Researcher: How does a nanobody grip a helical surface where greasy side chains lie among charged ones? The target is a bacterial four helix bundle protein: MGNFKDLKAWQHARKLAILSKGAIACLPESERYALADQWRRAAYSVALNIAEGASRRGIKDFRKYLDIARSSLHEVEAILDLVAALDYFRPEDLAQIHAVRQECARTVYGLLRRLPDGPRQPGR

The starting nanobody is: QVQLVESGGGSVQAGGSLRLSCAASGNVSDLLAFGWFRQAPGKEREGVAALNRDDGSTYYADSVKGRFTVSLDNAKNTVYLQMNSLKPEDTALYYCAAGYFFAPRAWGKPRSYGYWGQGTQVTVSA

Predicted complex (target, then binder):
């Protein structure tokens, strides 16, 4: 019960999901089933995949789910850029979400580095 | 869910003071934004004060700066609005608001908050 909750990566991902929920509520109604939906799915995917990977027995499974979480973190980064570019938010409004996303990405990378396969190589 | 319950409203003479309280309960540990709003009859709801729990920063409408102070007691999950030097134009229904996200440049916009109390009446006599 508590082992994935002890991971800093999960703690940051949980915070990212909560902050994202609050920010998504500020999007215009026209985005409800578009960008808001994509943002919600990406942010939840980070936390849920870290938790899923941590519950598995094998190192390959853990790596697989951490890679999905990392991909979802890149999607959140792109969404944050889009909502600023679309003038839904000013840059200072997004600073905390950016910081939490960056800490989550750092800790996910730290977990991936500890796994036997080491750093990723181009074309692998 | 988050529940917000205001108290401390009432009637007071101009120049007097009141302290509003807003007790937050439920899933409160992740709340970041706390705000006070007011609405006089026939007017739009306006932001009065806000507090960012993450860094403790506070924001005020120009009409209340220097007279009102917002504060948070983290142990009690209770937000306060200390209202000094009250004026008849401060007469309004006062609402507590809270949310998971704090937007500094939109602190006074009702849309920035996901949870609301039912309001407490403040009446200031000339």
């Amino acid at each position: 019960m508590g082992n994935f909750k002890d991971l800093k990566a999960w703690q940051h991902a949980r915070k990212l999901a909560i902050l994202s929920k609050g920010a998504i509520a500020c999007l215009p109604e026209s985005e409800r089933y578009a960008l808001a939906d994509q943002w919600r799915r990406a942010a939840y995917s980070v936390a849920l995949n870290i938790a899923e990977g941590a519950s598995r027995r094998g190192i390959k499974d853990f790596r697989k789910y951490l890679d999905i979480a990392r991909s979802s973190l890149h999607e959140v980064e792109a969404i944050l850029d889009l909502v600023a570019a679309l003038d839904y938010f000013r840059p200072e409004d997004l600073a905390q979400i950016h910081a939490v996303r960056q800490e989550c990405a750092r800790t996910v990378y730290g977990l991936l580095r500890r796994l036997p396969d080491g750093p990723r190589q181009p074309g692998r | 869910q988050v529940q917000l319950v205001e108290s401390g409203g009432g009637s007071v003479q101009a120049g007097g003071s009141l302290r509003l309280s807003c007790a937050a309960s439920g899933n409160v540990s992740d709340l970041l934004a706390f705000g006070w709003f007011r609405q006089a009859p026939g007017k739009e709801r306006e932001g009065v004060a806000a507090l960012n729990r993450d860094d403790g920063s506070t924001y005020y409408a120009d009409s209340v700066k220097g007279r009102f102070t917002v504060s948070l007691d983290n142990a009690k999950n209770t937000v306060y609005l200390q209202m000094n030097s009250l004026k008849p134009e401060d007469t309004a229904l006062y609402y507590c608001a809270a949310g998971y996200f704090f937007a500094p440049r939109a602190w006074g916009k009702p849309r920035s908050y996901g949870y609301w109390g039912q309001g407490t009446q403040v009446t200031v006599s000339a």

Modeller: It has to cover nonpolar patches without stranding charges. Every structure and outcome here is a computed prediction, with no laboratory measurement behind it. Numbering runs sequentially along each chain, not by an antibody scheme.

Researcher: The first step is Y100D, in the binder's CDR3. What happens without the tyrosine that lies against target I18 and K21?

Modeller: It ranks worse, so the starting design remains the baseline. The variant has no reliable pose, but a carboxylate probably sits badly beside nonpolar I18.

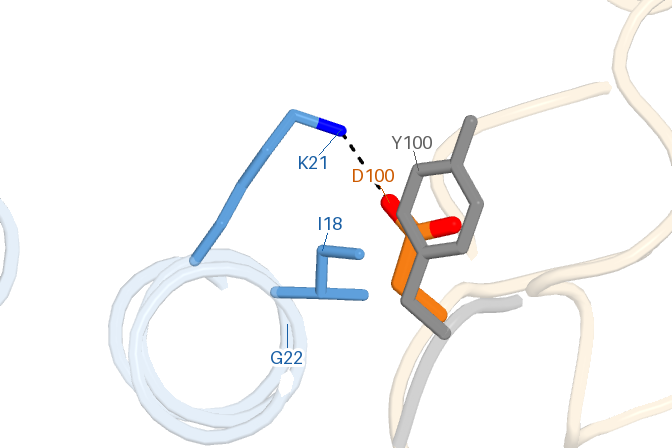
Y100D near target I18, K21 and G22, with the old side chain gray, the new one orange and target residues blue. These views use one predicted model apiece and draw its polar contacts as dashes; the text goes by what most predictions agree on, which may be fewer bonds.

Researcher: And F101A? That CDR3 phenylalanine rests on target G22, A23, F89 and I97.

Modeller: Predicted affinity is lower, and the mutation is dropped. No dependable pose emerges. Glycine and alanine leave room on a helix face for a ring, which a methyl group presumably cannot replace.

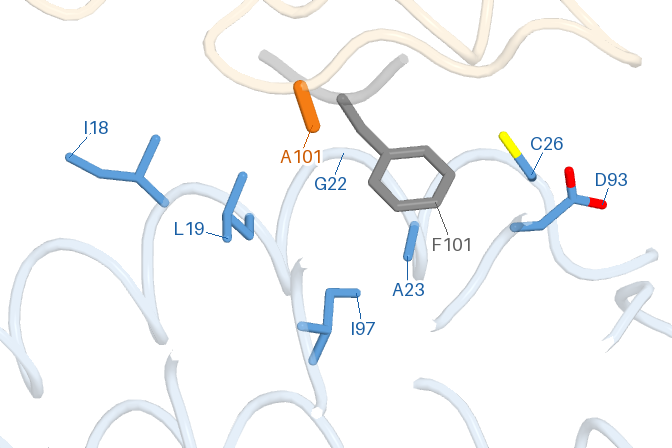
F101A with target I18, L19, G22, A23, C26, D93 and I97.

Researcher: What about Y100A, again removing the ring from target I18 and K21?

Modeller: It ranks far better and becomes the baseline. A100 makes no steady contact, and the pose shifts. Binder D30 leaves target R14 and I18 to hydrogen-bond with Q96, while binder L32 and N52 reach target D93 and P104 leaves it. Perhaps the tyrosine obstructs this seating, and alanine makes room without aspartate's charge.

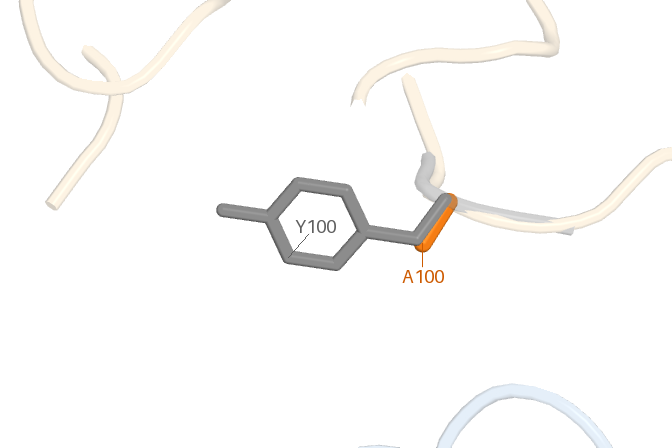
Y100A, with the two binders superimposed.

Researcher: Next is K109P, at a CDR3 lysine with no steady target contact.

Modeller: That is predicted to be very damaging and is not kept. The binder's placement becomes uncertain. Contacts offer no explanation, though proline may restrict the loop's backbone unfavorably.

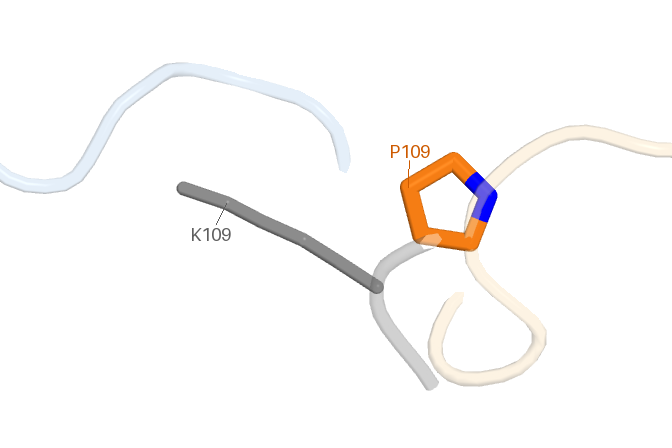
Close-up of K109P in the binder.

Researcher: How do D30E and R111L fare together? D30, in CDR1, hydrogen-bonds to target Q96, and R111, in CDR3, forms a salt bridge with target E29.

Modeller: The pair is far inferior by the score, leaving the baseline unchanged. No pose is trustworthy. Leucine cannot pair with E29 and glutamate may overreach Q96, but their effects cannot be separated.

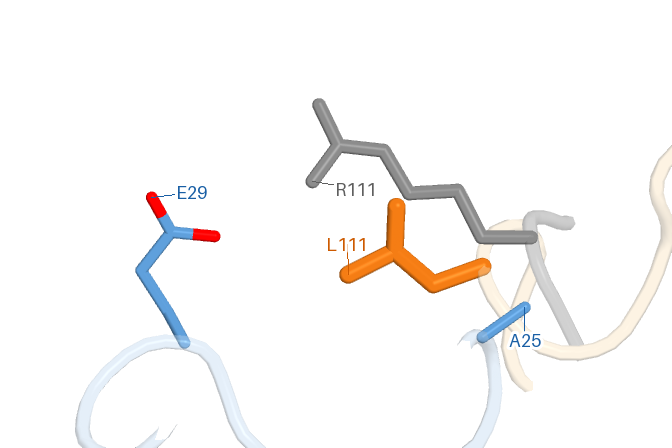
R111L beside target A25 and E29.

Researcher: Then L32S with R111Q? L32, in CDR1, leans on target D93, and R111 still pairs with E29.

Modeller: Predicted affinity is much lower, so neither stays. Again the pose is unresolved. Losing leucine's bulk, arginine's charge or both could be responsible.

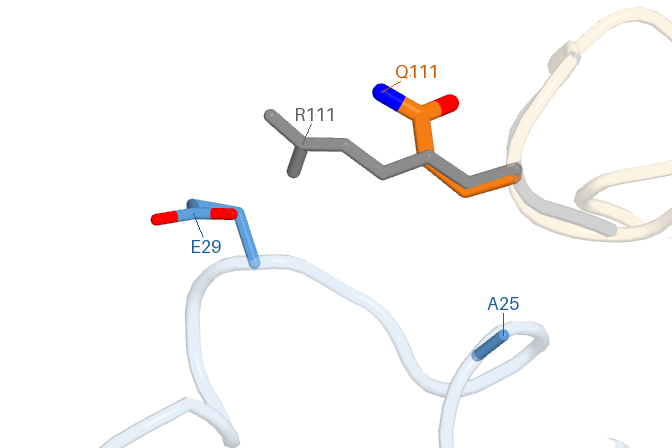
R111Q with target A25 and E29.

Researcher: N52D alters a CDR2 asparagine that hydrogen-bonds to target D93. What follows?

Modeller: It is predicted to diminish binding sharply and is discarded. There is no firm pose to inspect, but swapping a hydrogen-bond donor for a negative charge beside D93 would plausibly cause repulsion.

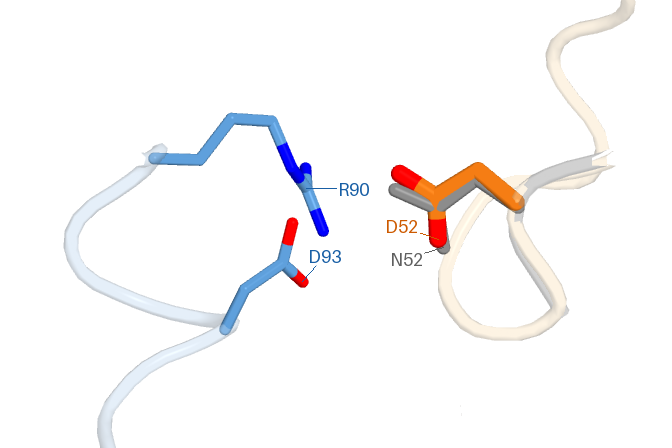
N52D with target R90 and D93.

Researcher: What of P104F with S112N, both in CDR3? P104 grazes target Y88, and S112 only brushes A25 and C26.

Modeller: They rank far worse, and the baseline holds. The complex has no convincing arrangement. Both side chains grow, so crowding is possible, though neither can be singled out.

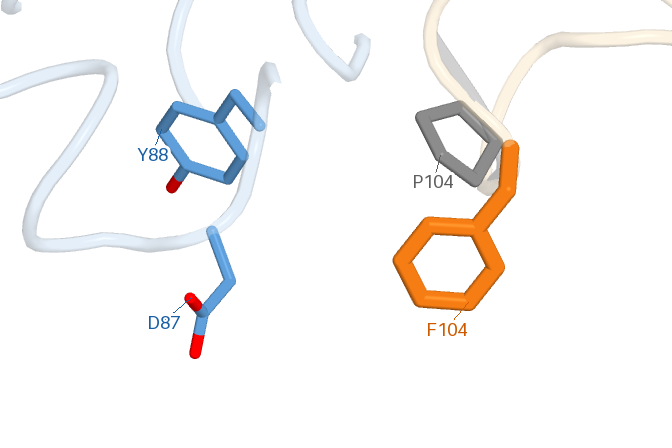
P104F near target D87 and Y88.

Researcher: Now L32N, P104A, P110T and R111K together. L32 lies on target D93, P104 skims Y88, P110 has no steady partner, and R111 pairs with E29.

Modeller: This combination is predicted to be advantageous and becomes the baseline. The pose shifts. N32 hydrogen-bonds to target Q96, while A104 rests against R90 and makes a backbone hydrogen bond to D93. K111 lies on target C26 and hydrogen-bonds to the L27 backbone, and T110 has no lasting contact.

Binder D30 trades Q96 for its earlier salt bridge with R14 and packing on I18, which A100 now also touches. The links from binder N52 to D93 and binder D54 to R90 disappear. Removing prolines may let CDR3 settle differently, but no single mutation can take the credit.

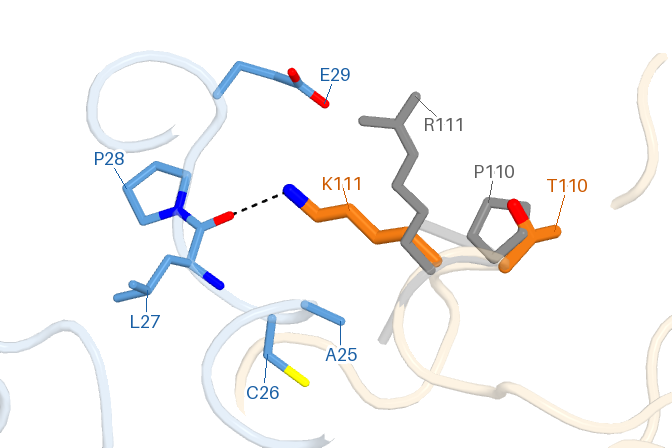
R111K and P110T with target A25, C26, L27, P28 and E29.

Researcher: What does A103P do, where the CDR3 alanine nestles against target C26 and F89?

Modeller: It is predicted to be highly damaging, so alanine stays. The pose is too uncertain to read. Proline removes a backbone NH and constrains the chain, which may distort this stretch of loop.

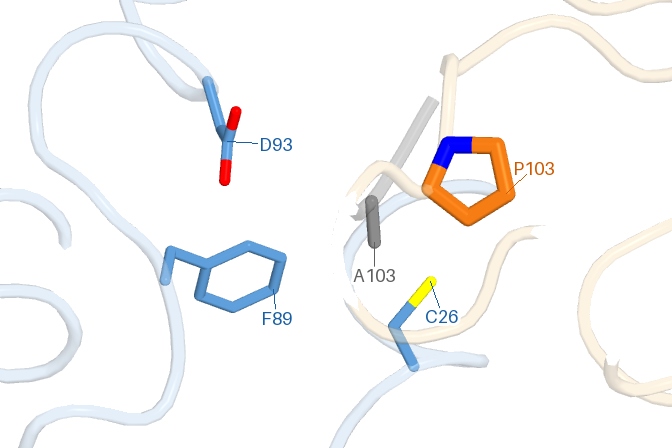
A103P among target C26, F89 and D93.

Researcher: And S112A, at the serine just touching target C26?

Modeller: It is superior by the score and is carried forward. A112 touches C26 just as lightly, so contacts do not explain the gain. Shedding a hydroxyl beside a nonpolar residue might help.

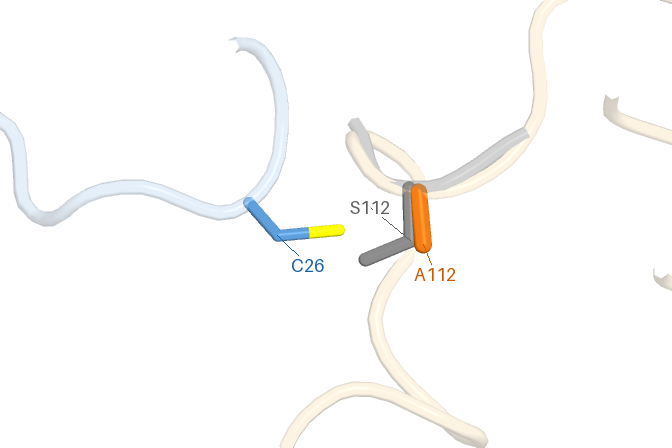
S112A next to target C26.

Researcher: Suppose D54N accompanies A103P. D54, in CDR2, has no steady contact, while A103 sits against target C26 and F89.

Modeller: Predicted affinity is far lower, and the pair is set aside. N54 hydrogen-bonds to target Q96 and binder F101 gains C26, but P103 loses F89 and only grazes C26. Binder A104 also loses its hold on R90 and D93. Proline is the likelier cause, since it ranks far worse alone too.

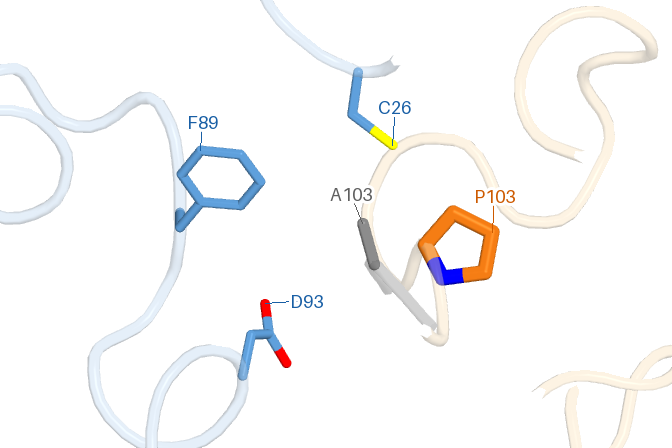
A103P with target C26, F89 and D93.

Researcher: How about D54N with A106L? D54 still lacks a partner, and A106, in CDR3, contacts target C26.

Modeller: Together they are predicted to boost binding, and both join the baseline. N54 hydrogen-bonds to target Q96, L106 stays against C26, and binder F101 picks up L94. The new hydrogen bond and a larger nonpolar side chain could each contribute, but neither is tested alone.

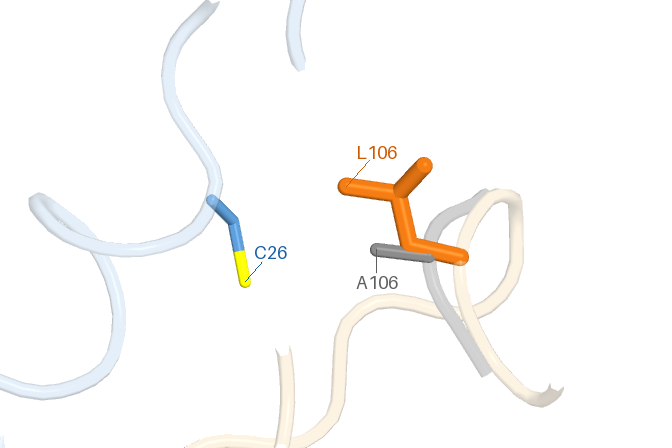
A106L against target C26.

Researcher: Consider D30E, Y59R, A103V and R105G. D30 pairs with target R14 and touches I18, and Y59, in CDR2, brushes R90. A103 meets C26 and F89, while R105, in CDR3, binds D87 through a salt bridge and a hydrogen bond to its backbone.

Modeller: The set ranks far worse and is not adopted. No credible pose results. Glycine forfeits the D87 pairing, valine may crowd C26 and F89, arginine may repel R90, and glutamate may misalign with R14. Any of these could matter.

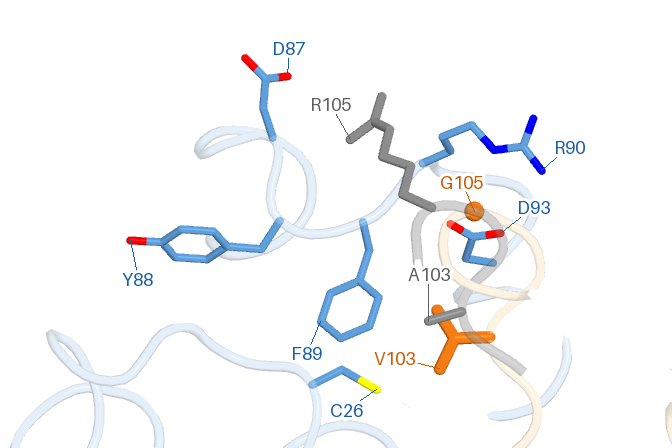
A103V and R105G with target C26, D87, Y88, F89, R90 and D93.

Researcher: And F102I, at a CDR3 phenylalanine that only skims target D93?

Modeller: It is predicted to diminish binding greatly, so phenylalanine stays. I102 skims D93 too, but other contacts rearrange. Binder N32 loses its hydrogen bond to Q96 as N54 packs there, F101 exchanges L94 for C26, and A103 exchanges C26 for D93. The ring may support the loop's shape from within.

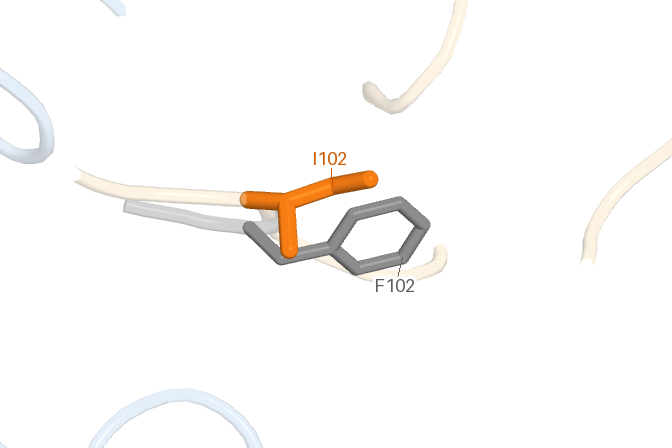
Close-up of F102I in the binder.

Researcher: Which design is best overall?

Modeller: The one carrying L32N, D54N, Y100A, P104A, A106L, P110T, R111K and S112A. It ranks far better than the start, with a confidently predicted interface: QVQLVESGGGSVQAGGSLRLSCAASGNVSDLNAFGWFRQAPGKEREGVAALNRNDGSTYYADSVKGRFTVSLDNAKNTVYLQMNSLKPEDTALYYCAAGAFFAARLWGKTKAYGYWGQGTQVTVSA

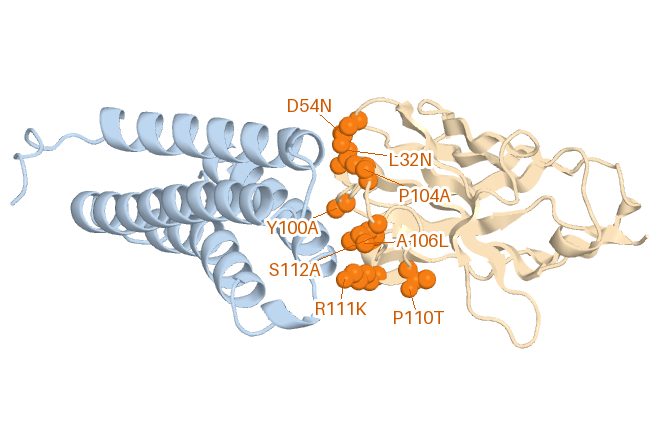
The final complex, with the target pale blue, the binder pale orange and side chains that differ from the start as orange spheres.

Researcher: So what does this target want from a binder?

Modeller: The predictions favor a nonpolar center, with binder F101 spread over target G22, A23, F89, D93, L94 and I97. Small alanines suit binder positions 100, 103, 104 and 112, while L106 and K111 cover target C26. Around that center, the best design pairs binder D30 with target R14 and R105 with D87, offers the amides of N32 and N54 to Q96, and hydrogen-bonds K111 to the L27 backbone. Several of these features arrive together, so their individual worth is uncertain.

The predictions disfavor tyrosine or aspartate at binder position 100, aspartate at 52, proline at 103 or 109, alanine at 101 and isoleucine at 102. Even residues that hardly meet the target deserve care, probably because they shape the loop that does.